# Mutating a minibinder against NifZ

The target was the nitrogen fixation protein NifZ from Gammaproteobacteria.

Target sequence: MLIDTLAPGDIIYAADDIVNDGSLPGLPDDALIAEKDRRGVIINTGHLEENPDKVLVLVRFETGVAAGELGPAVACWPDELYIPMDNMN

Starting minibinder: QVRYRAYILFREPLASGNTRAILAVSREEIPPGRRYRYGPFDVELDPDGRIVASDSPFLERLDLLQ

Predicted complex (target, then binder):
């Protein structure tokens, strides 16, 4: 996955179910944040200052309720996401 | 054994000289196991990188984010 090419506004997908592991205190533990293959939008990316290779991606996933409606921002590990094949170039 | 790490996901300079930032925190087991993510948190940083305001009481418990 070419994570270095990701930019705000890009489309991304959940590689597997993403659940609340206690990090979002407004939601129950194990609550589903995004099901596998859920489409989302990249808000921004960040890295550790001491190790730029360690990256997190801030994503808002579509809620599946209203067309185009986005849920809350979630910090995702790169291995929790995949990009469309068309954007790999 | 666990390690906490802070990621700066967004920065915006403020007229005060401080910085508004969005942070995320990872908790990683050593040796590798389950990973936890906390945040995003909306914070204000001073010029030295210290958190002077935050939208989450959770960061008070993780004083290691400085």
């Amino acid at each position: 996955m070419l994570i270095d090419t990701l930019a705000p506004g890009d489309i991304i997908y959940a590689a597997d179910d993403i659940v609340n592991d206690g990090s979002l205190p407004g939601l129950p533990d194990d609550a589903l944040i995004a099901e596998k293959d859920r489409r989302g939008v990249i808000i921004n990316t960040g890295h550790l200052e001491e190790n730029p290779d360690k990256v997190l991606v801030l994503v808002r996933f579509e809620t599946g309720v209203a067309a185009g409606e986005l849920g809350p921002a979630v910090a995702c590990w790169p291995d929790e996401l995949y990009i469309p094949m068309d954007n790999m170039n | 054994q666990v390690r906490y790490r802070a990621y700066i996901l967004f920065r915006e300079p403020l007229a005060s000289g401080n910085t508004r930032a969005i942070l995320a925190v990872s908790r990683e087991e050593i040796p590798p196991g389950r990973r936890y993510r906390y945040g995003p948190f909306d914070v204000e940083l001073d010029p030295d990188g210290r958190i002077v305001a935050s939208d989450s009481p959770f960061l008070e418990r993780l004083d290691l984010l400085q």

All structures and outcomes described here were computed, and none was measured.

## Design 1: Y7D

Binder Y7, on the first strand, lay against target H47, L48, K54, V55 and L56. With aspartate there, predicted affinity fell, and the starting design remained the running best. The mutant could not be placed reliably, perhaps because it lacked the ring's broad contact.

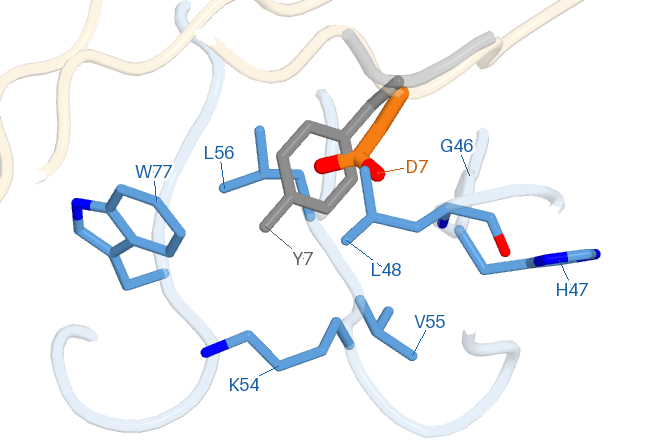
Y7D overlaid on the earlier pose near target H47, L48 and L56, with the old side chain gray, the new one orange and target residues blue. Throughout, dashed lines are the polar contacts of just the one model drawn; some don't hold up in repeat predictions, and the text doesn't count them.

## Design 2: R37P

Binder R37, in a loop, hydrogen-bonded through its backbone to target D21 and S23, while its side chain reached the A75 backbone and formed a salt bridge with E80. The proline mutant was expected to be a weaker binder and was dropped. Its position on the target was uncertain, plausibly because proline offers neither a backbone NH nor a charge.

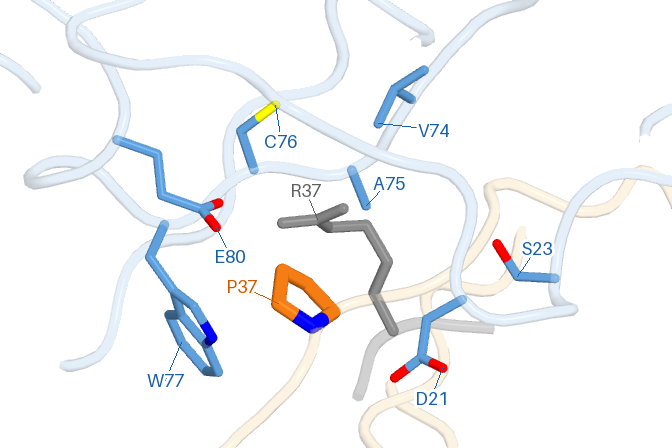
R37P among target D21, S23, A75 and E80.

## Design 3: Y7D/I30T/G39A/L64I

In the binder, Y7 covered the target's L48 region, G39 on the third strand grazed target S23 and L24, and loop residues I30 and L64 made no lasting contact. Predicted affinity rose, and all four mutations entered the running best.

The binder shifted, letting D7 hydrogen-bond to the target backbone at E49, E50 and N51 and to the N51 side chain. Binder I8 paired backbones with target E49, while A39 brushed target L24 and P25. A short carboxylate suits a loop's backbone NH groups, but since Y7D alone had lowered predicted affinity, this arrangement probably needed at least one companion mutation.

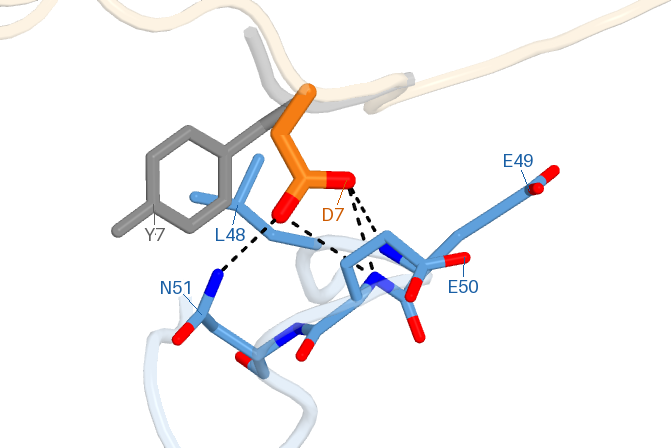
Y7D beside target L48 to N51, with the old binder overlaid on the new pose.

## Design 4: E29K/R35Q

Of these binder loop residues, E29 had no regular partner, while R35 rested on target W77 and formed a salt bridge with D79. The double mutant was expected to be a stronger binder and became the running best.

Q35 kept the contact with target W77, and K29 stayed unengaged. Elsewhere, binder R27 gained a backbone hydrogen bond to target S23, and R34 a salt bridge with target D30. The extra net positive charge may have suited this acidic target, though neither mutation was tested alone.

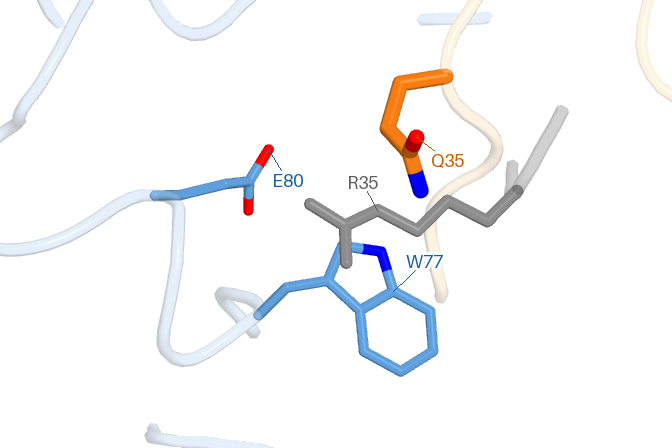
R35Q near target W77 and E80, with the old binder overlaid on the new pose.

## Design 5: R27L/R34K/R37L/L62M

Binder R27, R34 and R37 between them formed salt bridges with target D29, D30 and E80, and L62 touched target P25. Predicted affinity fell sharply, so design 4 stayed. No dependable binding mode emerged. Removing charges that faced an acidic surface was a likely cause, but no single mutation could be blamed.

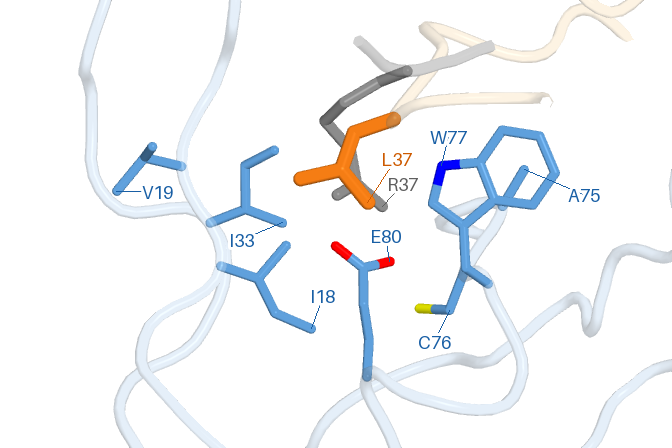
R37L overlaid on the earlier pose near target A75, W77 and E80.

## Design 6: D7Y

Binder D7 was hydrogen-bonded to the target's E49–N51 loop. Restoring tyrosine was expected to give a much weaker binder, and the mutation was not kept. The ring touched target L48 and E50 but made none of those bonds, suggesting that the shifted pose depended on them.

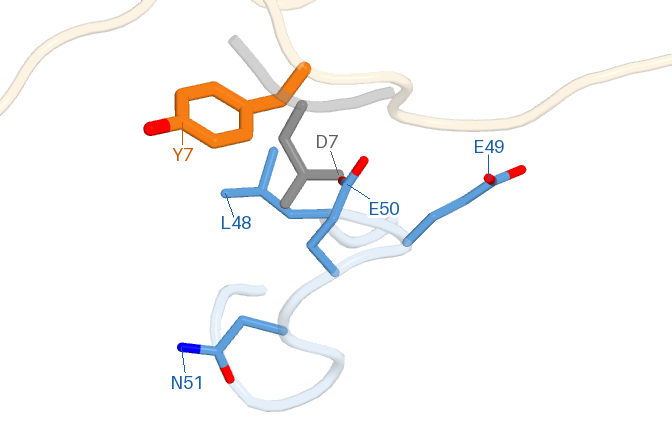
D7Y against target L48, E49, E50 and N51.

## Design 7: D7E/L9V/F58I/L62Y

Binder D7 held the target's E49–N51 loop, and its strand neighbour L9 nestled among target G46, H47, L48, L56 and L58. Binder F58, in the helix, and L62 both met target P25. A large fall in predicted affinity left design 4 in place.

E7 lost the loop hydrogen bonds, and V9 reached only target H47 and L48. I58 and Y62 still touched target P25, though I58 let go of G26. Glutamate may have been too long and valine too short.

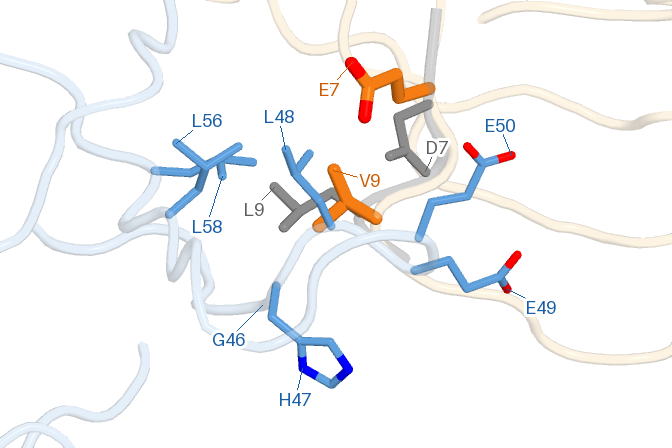
L9V and D7E near target G46 to E50, L56 and L58.

## Design 8: Y36F

Binder loop residue Y36 leaned on target W77 and bonded to it through the backbone. Without the hydroxyl, predicted affinity fell, and tyrosine was retained. F36 preserved both interactions, so the contacts did not explain the loss.

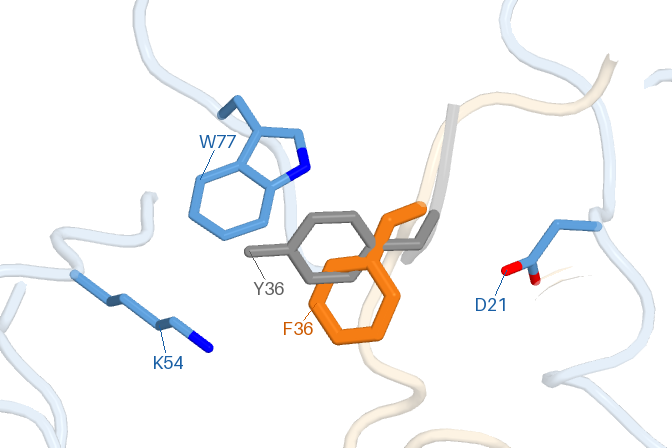
Y36F with target D21, K54 and W77.

## Design 9: R37W

Binder R37 linked target D21, S23, A75 and E80. The tryptophan mutant was expected to be a far weaker binder and was discarded. It found no well-defined pose. As with proline, the likely problem was losing a long, charged hydrogen-bond donor, for which bulk seemed no substitute.

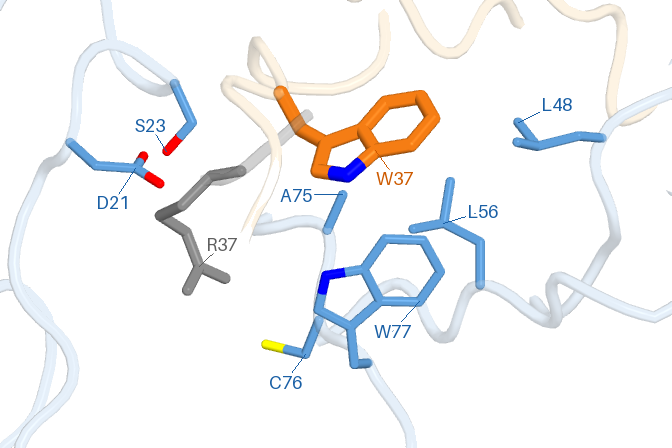
R37W near target D21, S23, A75 and W77.

## Design 10: I8H/A24I/R37F/P40I

On the binder, I8 paired with target E49, A24 skimmed target L48 and L56, R37 bridged to target E80, and P40 sat against target L58, V74 and A75. Predicted affinity fell steeply, and design 4 stood. The complex could not be modelled with confidence, as with earlier R37 replacements, although the other mutations may have contributed.

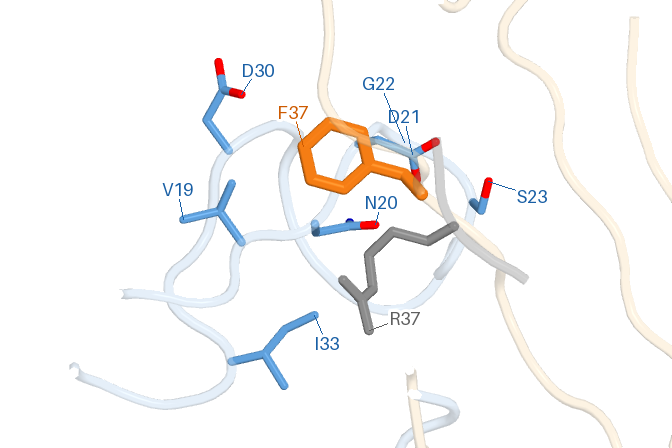
R37F overlaid on the earlier pose near target V19 to S23.

## Design 11: Y4F/L62H

Binder Y4, on the first strand, lightly touched target G22 and S23, and L62 contacted target P25. Predicted affinity was essentially unchanged, and design 4 remained the running best. Neither new residue held a steady contact, while binder I22 met target L58 and R27 lost some of its hold. Both mutated positions appeared peripheral.

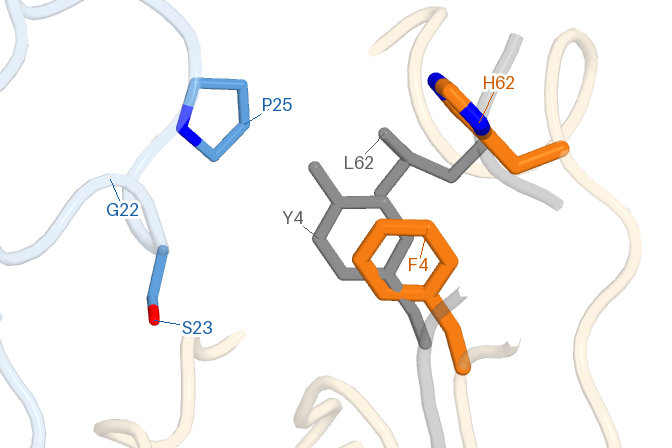
Y4F and L62H with target G22, S23 and P25.

## Design 12: D7Y/Y36P

Binder D7 bonded to the target's E49–N51 loop, and Y36 lay on target W77. This design was expected to be a weaker binder and was set aside. Y7 again lacked the loop hydrogen bonds, the probable cost, while P36 kept only the backbone bond to target W77. Why the fall was smaller than with D7Y alone was unclear.

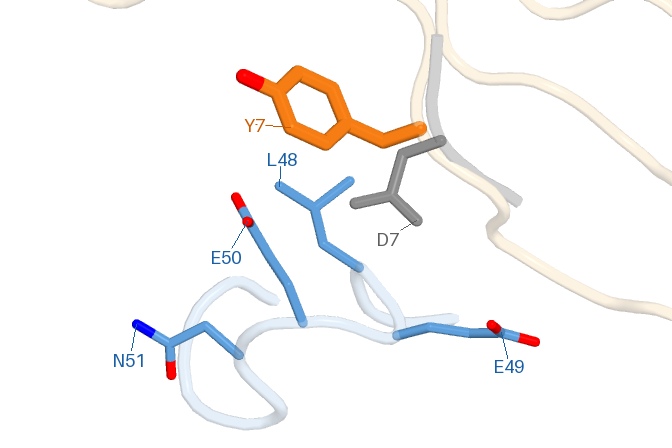
D7Y beside target L48 to N51.

## Design 13: L9V/Y36F

Binder L9 spanned the target patch around L48, L56 and L58, and Y36 contacted target W77. Predicted affinity fell a long way, and neither mutation was kept.

F36 held its contacts, but V9 touched only target G46, and binder D7 lost its bonds to target E49 and N51. Because Y36F alone had cost less, leucine's reach probably mattered, both for filling the patch and for positioning the strand.

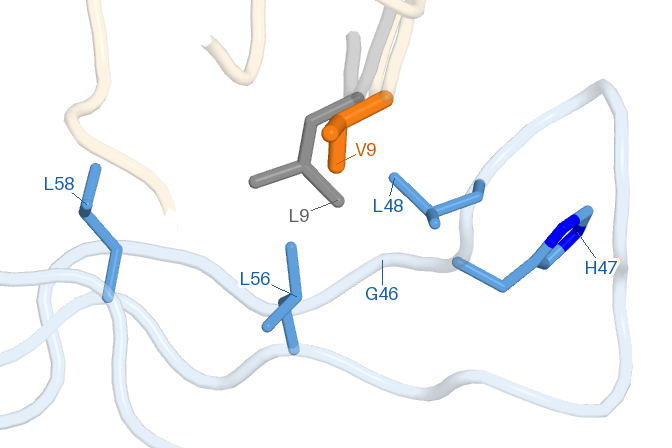
L9V among target G46, H47, L48, L56 and L58.

## Design 14: V25Y/R27S/R34N/Y38V

Binder V25 grazed target S23, while R27 and R34 engaged the acidic target loop carrying D21, D29 and D30. Binder Y38, on the third strand, lay across target L48, K54, L56 and W77, hydrogen-bonding to K54. A much weaker binder was predicted, so design 4 continued. The mutant had no reliable placement, possibly because salt bridges and aromatic packing were removed together.

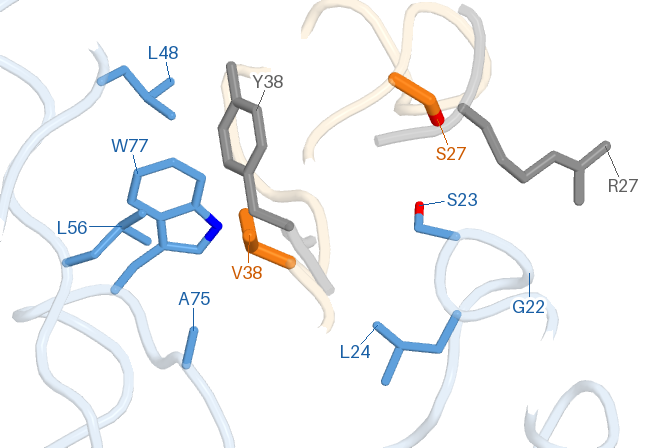
Y38V and R27S near target G22, S23, L48, L56 and W77.

## Design 15: D7Y/Q35R

These mutations restored starting residues where binder D7 held the target's E49–N51 loop and Q35 touched target W77. Predicted affinity fell, leaving the running best unchanged. R35 contacted target W77 and E80 and regained the D79 salt bridge, but Y7 touched only target L48. That bridge may have partly offset the lost loop bonds.

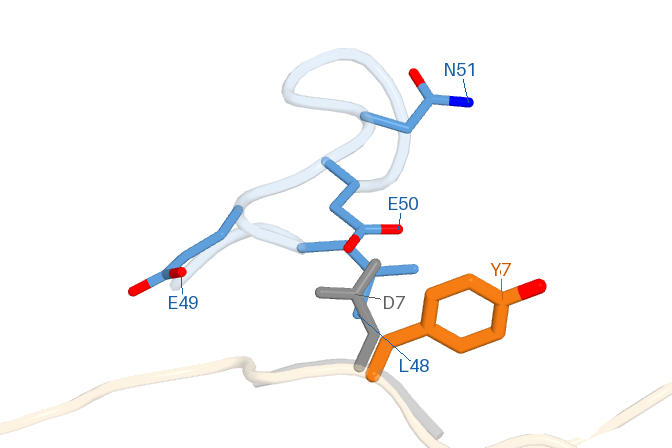
D7Y with target L48, E49, E50 and N51.

## Design 16: Y36Q

Binder Y36 met target W77 through both packing and a backbone hydrogen bond. With glutamine, predicted affinity rose, making this the running best.

Q36 kept just the backbone bond, and binder R27 gained packing against target D21. The ring thus seemed dispensable. Given the fall with phenylalanine, this position may prefer a polar side chain, though no new Q36 contact accounted for the gain.

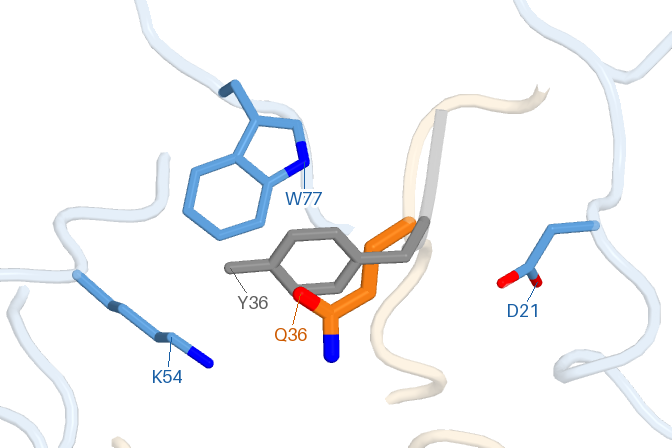
Y36Q with target D21, K54 and W77.

## Design 17: L9Y/F10I/A24V/P31V

Binder L9 filled the patch beside target L56 and L58, while F10, A24 and P31 made glancing contact with target N44, L48 and D21, respectively. The mutant was expected to be a much weaker binder and was not adopted.

Y9 hydrogen-bonded to the target backbone at N44, G46 and L56. I10 met target N44, V24 met target L56, and V31 had no stable partner. However, binder D7 lost its bonds to the target's E49 and E50 backbone, so the new contacts may have come at the expense of the strand's alignment.

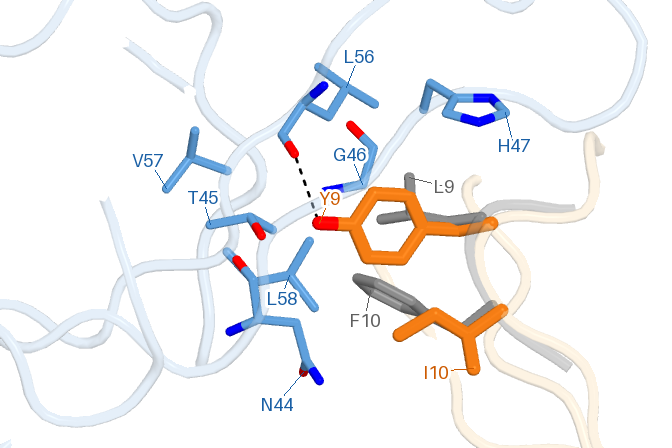
L9Y and F10I near target N44, G46, L56 and L58.

## What NifZ wants from a binder

The best overall was design 16, carrying Y7D/E29K/I30T/R35Q/Y36Q/G39A/L64I. Its interface was confidently modelled, and it was expected to be a far stronger binder than the start.

Final sequence: QVRYRADILFREPLASGNTRAILAVSREKTPPGRQQRYAPFDVELDPDGRIVASDSPFLERLDILQ

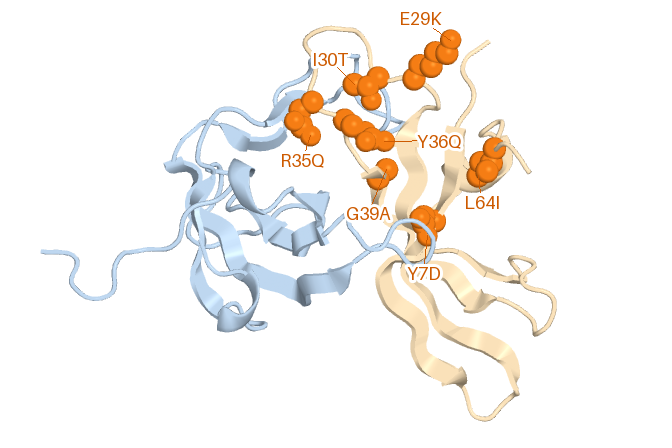
The final complex, with the target pale blue, the binder pale orange and side chains that differ from the start as orange spheres.

In the final pose, the predictions favored a first strand with aspartate at binder position 7 to hydrogen-bond the target's E49–N51 loop, backbone pairing from position 8 to target E49, and leucine at 9 against target L48, L56 and L58. They favored arginine at 37, reaching target A75 and E80. Binder R27 and R34 facing the acidic target loop, and aromatic Y38 over target L56 and W77, also appeared useful, although they were changed only in combinations. At binder position 36, glutamine was preferred to either aromatic residue.

The predictions argued against replacing binder R37, putting a larger residue at 7 once the pose had shifted, and, less certainly, shortening or enlarging L9.